Researcher: The most striking thing about this site is a tryptophan the target holds out on a loop, beside a run of helix. What is the target, and what is the starting point?

Modeller: The target is a PadR family transcriptional regulator from Staphylococcaceae, perhaps only one domain of it; proteins of this family bind DNA and control transcription. The binder is a 64-residue miniprotein. Everything I describe, shapes and effects alike, is what a structure prediction model expects, and real binding may differ.

Researcher: Here are the two sequences.
Target: MNTINTNKYIMLGLLSQSPKTGYEIKQMIDVNFDYYWKIGYNQIYPYLKQLVEDDYATKENKESVKGPNQIIYSITNNGLNKYIEWLKEDIKTIPTFKNEVLVKLNFGSSTDISSNINLINHFKETVLMRLESIKNIKENVNSKWDNHPNKIYWNLVLNYGISISEAELVWCNESIDILETNE
Starting binder: MTEKEIRELEDKLFFLFLYEQKQAVRAALNKDHGYSPEAVKERFKLINKRNDEMFDEIQKLRKQ

This is the structural model for those sequences.
């Protein structure tokens, strides 16, 4: 399957929890998948339209007495079955990874050592904040959600984020040491 | 309230928790908002306290 299908399945996964507006879906994607998956604002409503056209979701206008009408999306049985089938499918592609720090370091000889050290130090600061955030989320998950069926799976995703962040910190420190030795 | 409705409230609380954390990190990365990376930990303590209080209120609904 392709990346367009993944975006639609993410939306079906969110709708499998409860009916939602397009705005709620946008906010949840921005928060829940921030560091490993992104869907552009302009893509969300076209994908929801496709899900409705394919009978994987329905939409309903919710009339409002005092505000703008809202469109609420709900998953169908067809959508749920397709979503569960997708969850079981093998992933056949190598995940893409983008890191602008690595791109700039690939051309690092075009500037100076101190500029490259500064680049890595700023990256290190962002990694430290991400690691602290993920650790705080993990503590929340483990302290409150004892009987939630997703607890183990949330921990797997959080553990991945911690492992990657810790490896990035090791790389930052080693790279700065190398560069400082060659100043 | 049904168990399903209580679960939906719990899911919304978890979303709010994640949202508040993300906003705190974004503010720390943007120096113009007066946050620093070190201040992020203190902001998390405040977010955690509010989350704990709201989570406890939701659990009372299961005891009805």
């Amino acid at each position: 399957m392709n990346t367009i299908n993944t975006n639609k399945y993410i939306m079906l996964g969110l709708l499998s929890q409860s009916p939602k507006t397009g705005y709620e879906i946008k906010q949840m994607i921005d928060v829940n998948f921030d560091y490993y998956w992104k869907i552009g604002y302009n893509q969300i409503y076209p994908y929801l339209k496709q899900l409705v056209e394919d009978d994987y979701a329905t939409k309903e206008n919710k009339e409002s007495v005092k505000g703008p009408n809202q469109i609420i999306y709900s998953i169908t049985n067809n959508g749920l079955n397709k979503y569960i089938e997708w969850l079981k499918e093998d992933i056949k592609t190598i995940p893409t990874f983008k890191n602008e720090v690595l791109v700039k370091l690939n051309f690092g000889s075009s500037t100076d050592i101190s500029s490259n050290i500064n680049l890595i130090n700023h990256f290190k600061e962002t990694v430290l904040m991400r690691l602290e955030s993920i650790k705080n989320i993990k503590e929340n998950v483990n302290s409150k959600w004892d009987n939630h069926p997703n607890k183990i799976y949330w921990n797997l995703v959080l553990n991945y984020g911690i492992s990657i962040s810790e490896a990035e910190l090791v790389w930052c420190n080693e790279s700065i040491d190398i560069l400082e030795t060659n100043e | 309230m049904t168990e399903k409705e209580i679960r939906e409230l719990e899911d919304k609380l978890f979303f709010l928790f994640l949202y508040e954390q993300k906003q705190a990190v974004r503010a720390a990365l943007n120096k113009d908002h007066g946050y620093s990376p070190e201040a992020v930990k203190e902001r998390f303590k405040l977010i955690n306290k509010r989350n704990d209080e709201m989570f406890d209120e939701i659990q009372k609904l299961r005891k009805q």
The tryptophan is the target's Trp145. What meets it at the start?

Modeller: Binder Phe14, on helix 1, packs against target Trp145, Trp154, Val141 and Ile137. Further along that helix, binder Lys22 and Arg26 form salt bridges with target Asp34 and Asp30. Helix 2 lies over target Glu132, Asn136 and Lys144. This design is the first reference.

Researcher: The first candidate has three replacements on helix 1: R7Q, F15Y and V25Y. How does it fare?

Modeller: The modelled interaction is about as strong as before, so the reference stays. Arg7 packs on target His148, and Gln7 loses that contact. Tyr15 keeps Phe15's packing on target Met28 and adds a hydrogen bond to target Gln17. Tyr25 packs on target Met129 and Arg130, where Val25 makes only slight contact. Gains and losses may offset each other, but the three changes can't be separated.

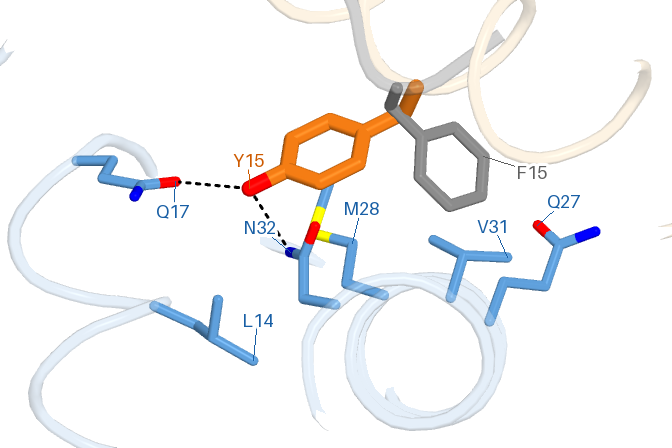
Close-up of F15Y, with the old side chain in gray, the new one in orange and target residues including Gln17, Met28 and Asn32 in blue. Throughout, dashed lines are the polar contacts of just the one model drawn; the discussion ignores those that don't recur across predictions.

Researcher: Next, R26Q alone, near the end of helix 1.

Modeller: The calculation sees no real difference, and the reference stays. Arg26 has a salt bridge with target Asp30; Gln26, which is uncharged, has no steady contact. In this design, that salt bridge seems to contribute little.

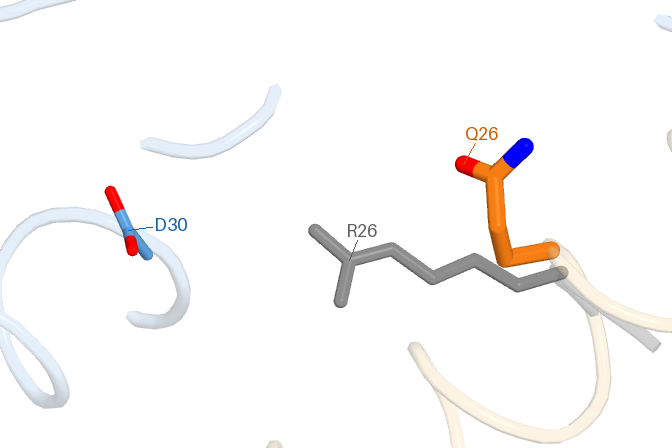
Close-up of R26Q beside target Asp30.

Researcher: Then E10D and F14D together, both on helix 1.

Modeller: This pair is strongly disfavored, and the reference stays. Glu10 packs on target Trp145, and Phe14 sits among Ile137, Val141, Trp145 and Trp154. With both replaced, the model settles on no reliable placement. A charged aspartate probably suits that greasy, aromatic pocket badly, though the pair doesn't show how much each change costs.

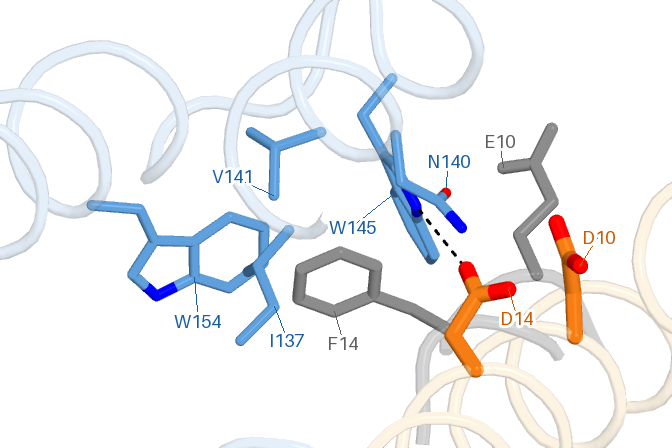
Close-up of F14D and E10D near target Ile137, Val141, Trp145 and Trp154.

Researcher: On helix 2, what does F44L do?

Modeller: It leaves the predicted strength essentially unchanged, so the reference stays. Phe44 packs on target Glu132, Ser133 and Asn136, while Leu44 keeps only Asn136. Binder Gln21 picks up packing on Ser133, which may make up for part of the loss.

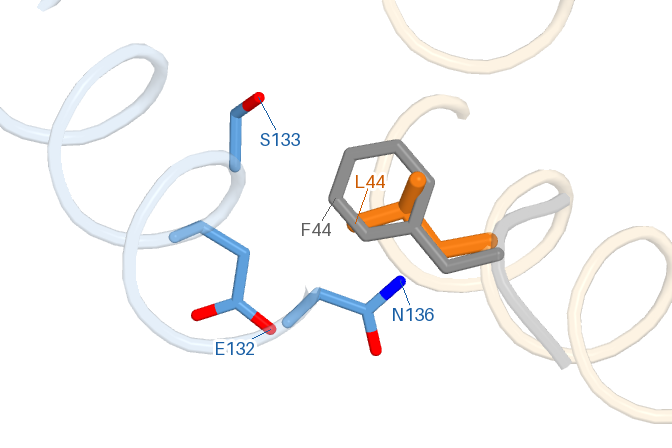
Close-up of F44L facing target Glu132, Ser133 and Asn136.

Researcher: And N51L, further along helix 2?

Modeller: The modelled interaction gets stronger, and this becomes the new reference, carrying Leu51. Asn51 has a hydrogen bond to target Asn140; Leu51 instead packs on Asn140 and Lys144, and binder Asn48 now hydrogen-bonds to Asn140. Some contacts disappear: Arg7 with His148, Glu10 with Trp145, and Phe14 with Ile137. Leucine's larger nonpolar surface may explain the gain.

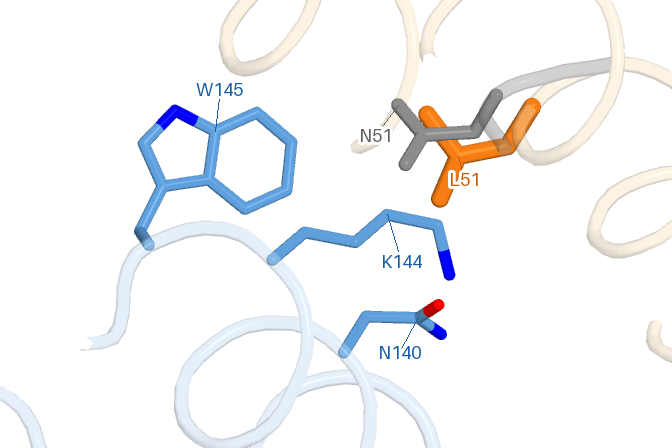
Close-up of N51L near target Asn140, Lys144 and Trp145.

Researcher: On that reference, F44L comes back, now paired with F55W. Both are on helix 2.

Modeller: The calculation favors the pair, and both replacements carry forward. Leu44 packs on target Glu132 and Asn136. Phe55 touches only target Lys144, whereas Trp55 reaches both Lys144 and Trp145. F44L alone changes little in the starting design, which points towards Trp55, but the background is different here, so that remains an inference.

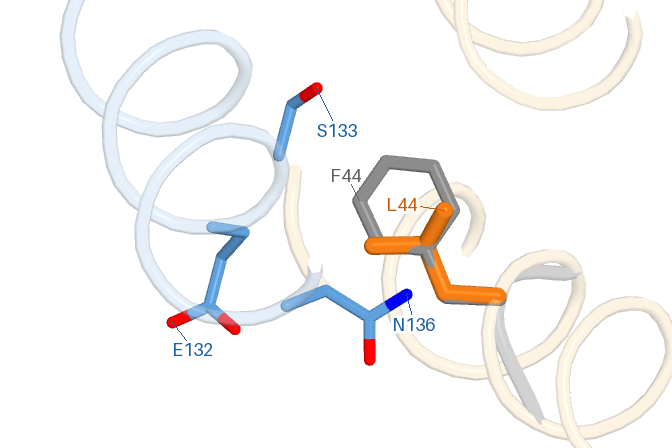
Close-up of F44L, one of the two replacements, with target Glu132, Ser133 and Asn136.

Researcher: Next is a triple: F17W on helix 1, with V40T and L44E on helix 2.

Modeller: The modelled interaction becomes much weaker, and the reference stays. Trp17 keeps Phe17's packing on target Ile137 and Asn140 and adds Asn136. Thr40 loses Val40's contact with target Met129, and Glu44 places a negative charge close to target Glu132. Binder Gln21 also loses its hydrogen bonds to Ser133 and Asn136, though binder Lys31 gains a salt bridge with Glu125. Repulsion between like charges is a plausible contributor, but the triple can't prove it.

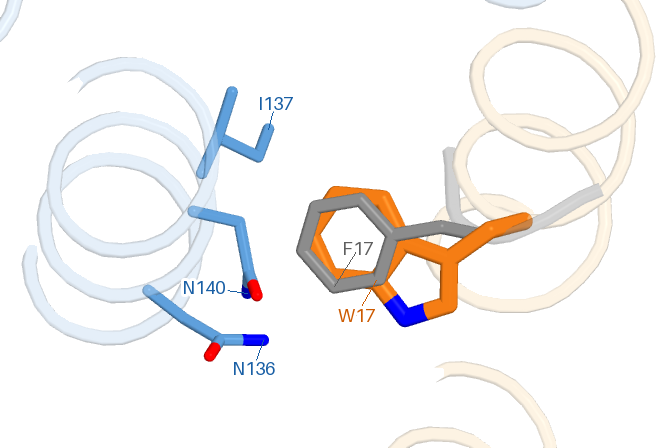
Close-up of F17W against target Asn136, Ile137 and Asn140.

Researcher: Another triple: F15Q on helix 1, L44N and N48Y on helix 2.

Modeller: It is heavily disfavored, and the reference is unchanged. Phe15 packs on target Gln27, Met28 and Val31; Gln15 keeps Met28 and adds a hydrogen bond to Asn32. Asn44 has no steady contact, and Tyr48 gives up Asn48's hydrogen bonds to Asn136 and Asn140. Binder Arg26, Pro37 and Val40 lose contacts too, while Phe17 gains Trp145. Lost nonpolar packing may matter, but the blame can't be divided.

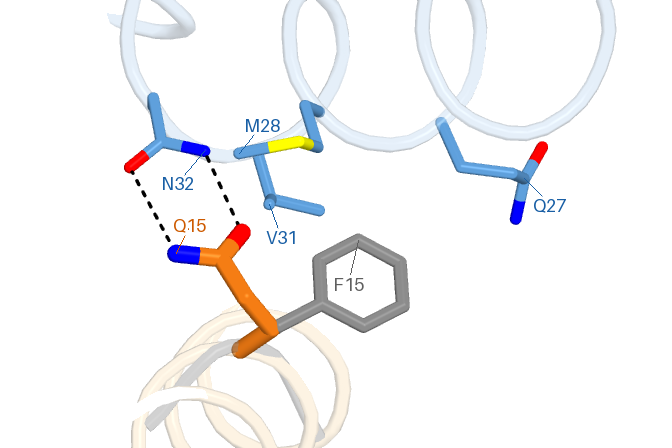
Close-up of F15Q near target Gln27, Met28, Val31 and Asn32.

Researcher: What about F14L on helix 1, with V40I and N48S on helix 2?

Modeller: The predicted interaction is far weaker, and the reference stays. Phe14 packs on target Val141, Trp145 and Trp154, Val40 on Met129, and Asn48 hydrogen-bonds to Asn136 and Asn140. For the triple, the model offers no placement firm enough to read new contacts from. Leucine is nonpolar but not aromatic, so it may serve poorly beside two tryptophans; the other two changes could be just as important.

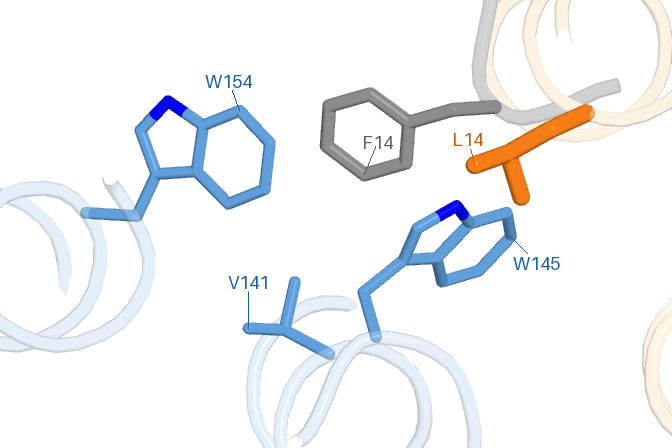
F14L laid onto the earlier design's pose, with target Val141, Trp145 and Trp154.

Researcher: Now a single replacement, W55E on helix 2.

Modeller: It weakens the modelled interaction greatly, so Trp55 stays in the reference. Trp55 packs on target Lys144 and Trp145; Glu55 holds neither steadily, despite being opposite in charge to the lysine. Binder Leu51 gains contact with Trp145, evidently without compensating. Since nothing else changes, the loss belongs to this position, and the missing aromatic surface is the likely reason.

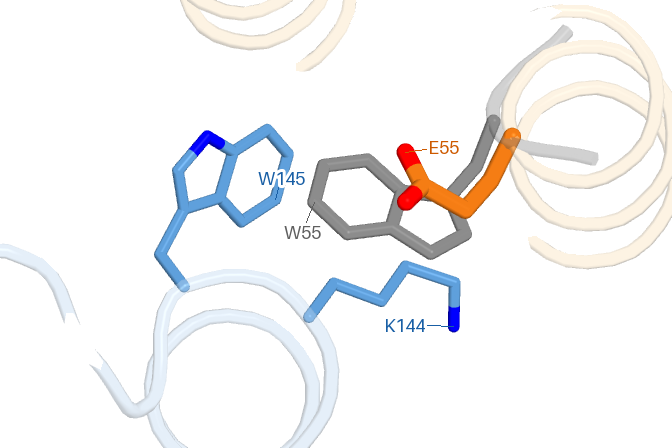
Close-up of W55E beside target Lys144 and Trp145.

Researcher: Then A28E on helix 1, with L44M and L51V on helix 2.

Modeller: The calculation disfavors this triple, though less severely, and the reference stays. Glu28 still packs on target Met129, as Ala28 does. Met44 keeps Glu132 and Asn136 and adds Ser133. Val51 holds Lys144 but loses Asn140, and binder Pro37 loses Leu128, while Tyr35 gains Glu125. Valine's smaller side chain may be part of the cause, but the contacts don't settle it.

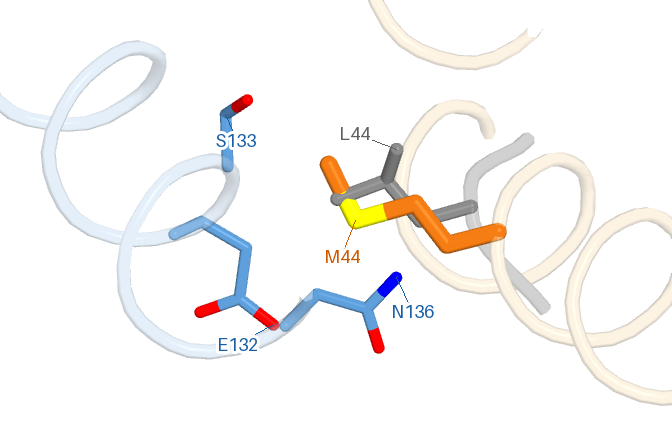
Close-up of L44M with target Glu132, Ser133 and Asn136.

Researcher: Back on helix 1, Q21M and R26V come together.

Modeller: The modelled interaction gets much weaker, and the reference stays. Gln21 hydrogen-bonds to target Ser133 and Asn136, and Arg26 has its salt bridge with Asp30. With both replaced, no trustworthy placement emerges. Neither methionine's nor valine's side chain can readily replace those polar interactions, which may be why; the pair doesn't say which loss matters more.

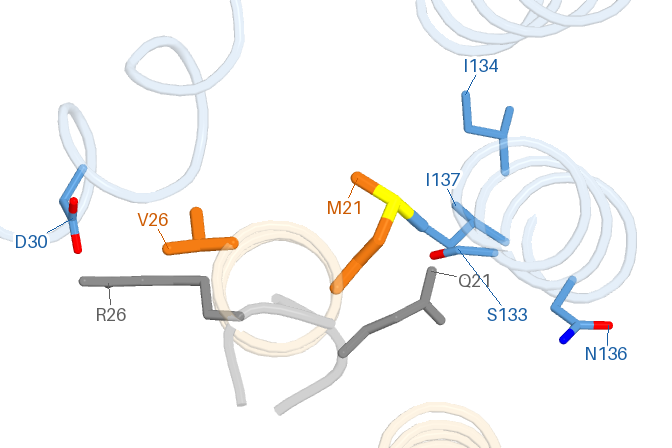
Close-up of Q21M and R26V near target Asp30, Ser133, Asn136 and Ile137.

Researcher: Position 21 changes again in the next candidate: Y19K and Q21N on helix 1, with P37L on helix 2.

Modeller: This triple is favored, and all three replacements join the reference. Lys19 keeps Tyr19's packing on target Val31. Asn21 keeps the hydrogen bond to Asn136 and the packing on Ile137 but gives up Ser133. Leu37 packs on Leu128, Met129 and Glu132, where Pro37 has only Leu128. Binder Val25 and Leu51 also gain Met129 and Trp145. The added nonpolar contact may help, but no single replacement can claim the gain.

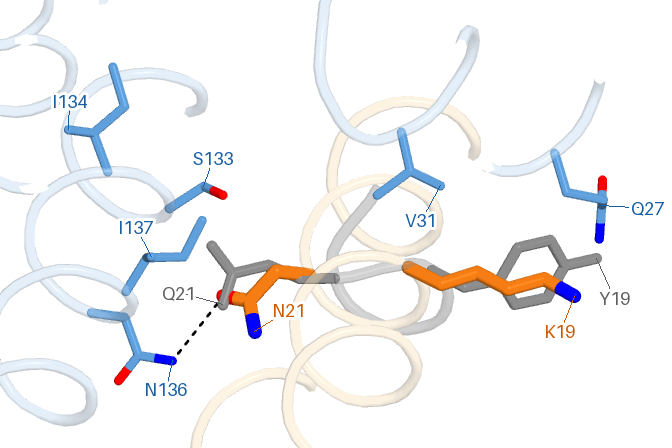
Close-up of Y19K and Q21N near target Val31, Ser133, Asn136 and Ile137.

Researcher: Next, L13A on helix 1 with D32M in the loop between the helices.

Modeller: The pair is strongly disfavored, so the reference stays. Leu13 packs on target Trp145, and Ala13 hardly reaches it. Residue 32 has no steady target contact before or after. The shorter side chain at 13 is the likelier problem, though this pair alone doesn't prove it.

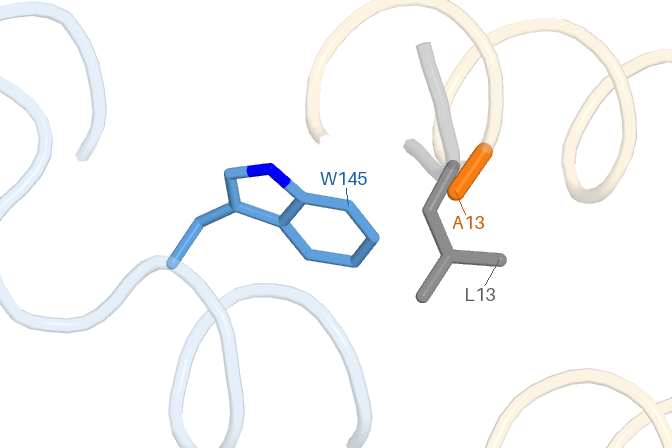
Close-up of L13A beside target Trp145.

Researcher: D32M returns with K31D, also in the loop, and A39D on helix 2. What then?

Modeller: The predicted strength barely moves, and the reference stays. None of the three positions has a steady target contact, old or new, which fits the result. It also strengthens the suspicion that L13A, not D32M, does the damage in the previous pair.

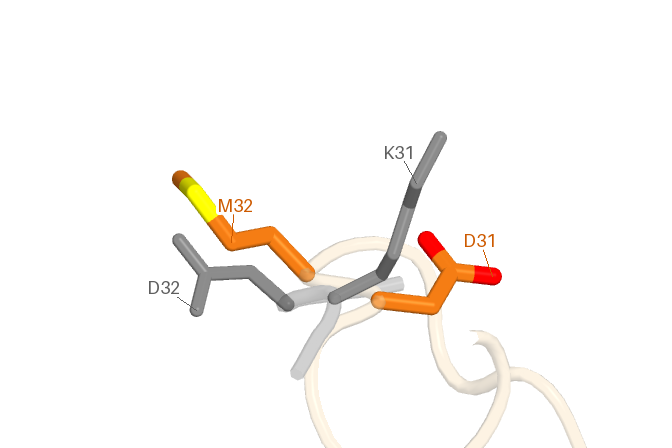
Close-up of K31D and D32M, with no target residue close enough to be drawn.

Researcher: And L18V, alone on helix 1?

Modeller: It makes no meaningful difference, so Leu18 stays in the reference. Val18 keeps the packing on target Val31 and Ile137, although binder Lys22 loses its contact with Val31. Either nonpolar side chain seems adequate here.

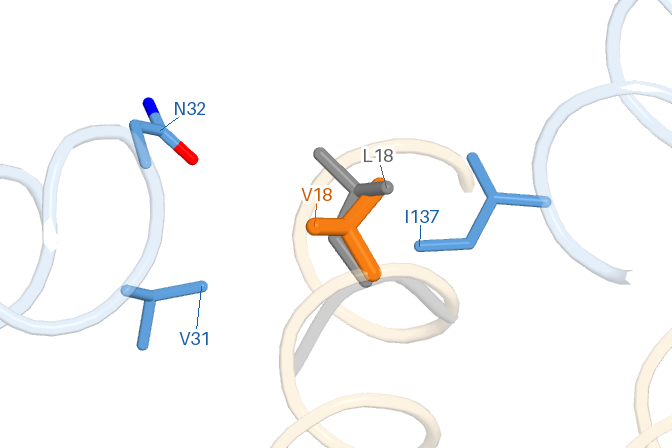
Close-up of L18V near target Val31, Asn32 and Ile137.

Researcher: What about Q23E, also on helix 1?

Modeller: The calculation rates it level with the reference, which stays. Neither Gln23 nor Glu23 has a steady target contact. Lys22 again loses Val31, with little apparent effect.

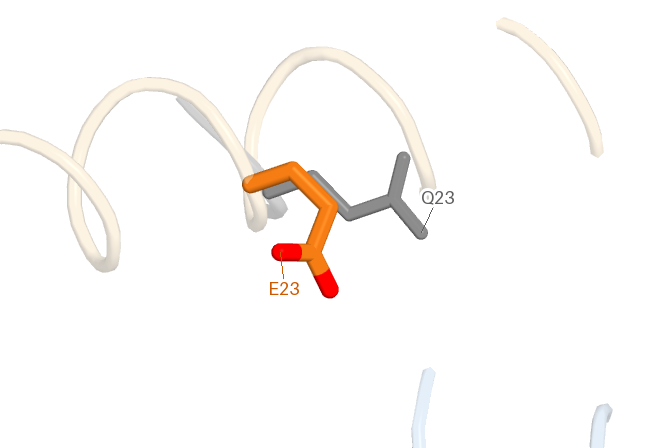
Close-up of Q23E, with no target residue close enough to be drawn.

Researcher: So which design ends up best?

Modeller: The reference carrying Y19K, Q21N, P37L, F44L, N51L and F55W. Its modelled interaction is far stronger than the starting design's.
Final binder: MTEKEIRELEDKLFFLFLKENKQAVRAALNKDHGYSLEAVKERLKLINKRLDEMWDEIQKLRKQ

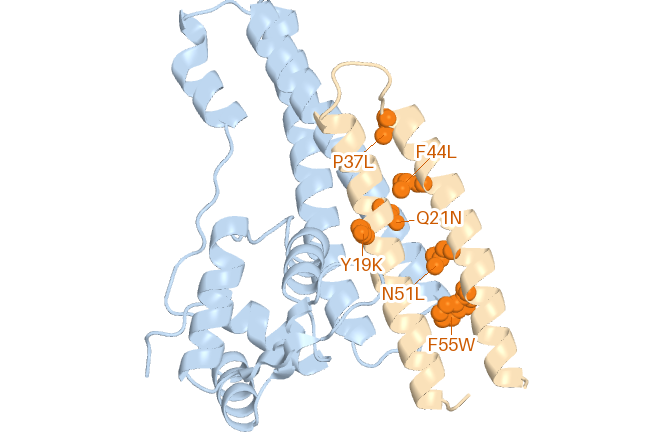
The whole final complex, target in pale blue and binder in pale orange, with the side chains that differ from the start as orange spheres.

Researcher: What does this target want from a binder?

Modeller: The predictions favor nonpolar and aromatic surface around target Trp145. Trp55 has the clearest support, since exchanging it for glutamate alone is very costly. Leu13 and Phe14 look important too, though their replacements are tested only in company. Leu51 earns its place over asparagine by itself.

Researcher: And away from the tryptophan?

Modeller: Position 44 suits a nonpolar side chain beside target Glu132 and Asn136; the groups containing glutamate or asparagine there do badly. Leu18 or Val18 fits against Val31 and Ile137. Near Met129, Leu37 arrives in a favored group. Polar side chains have a role as well: Asn21 and Asn48 hydrogen-bond to Asn136, and groups that replace position 21 with methionine, or 48 with tyrosine or serine, fare poorly.

Researcher: What should a designer avoid, and where is there freedom?

Modeller: The predictions speak against charge in the tryptophan pocket, negative charge beside Glu132, and trimming the side chains that reach Trp145. Arg26's salt bridge looks expendable in the starting design, but its loss alone isn't tested later. Positions 23, 31, 32 and 39 touch nothing steadily and appear tolerant of the changes tried.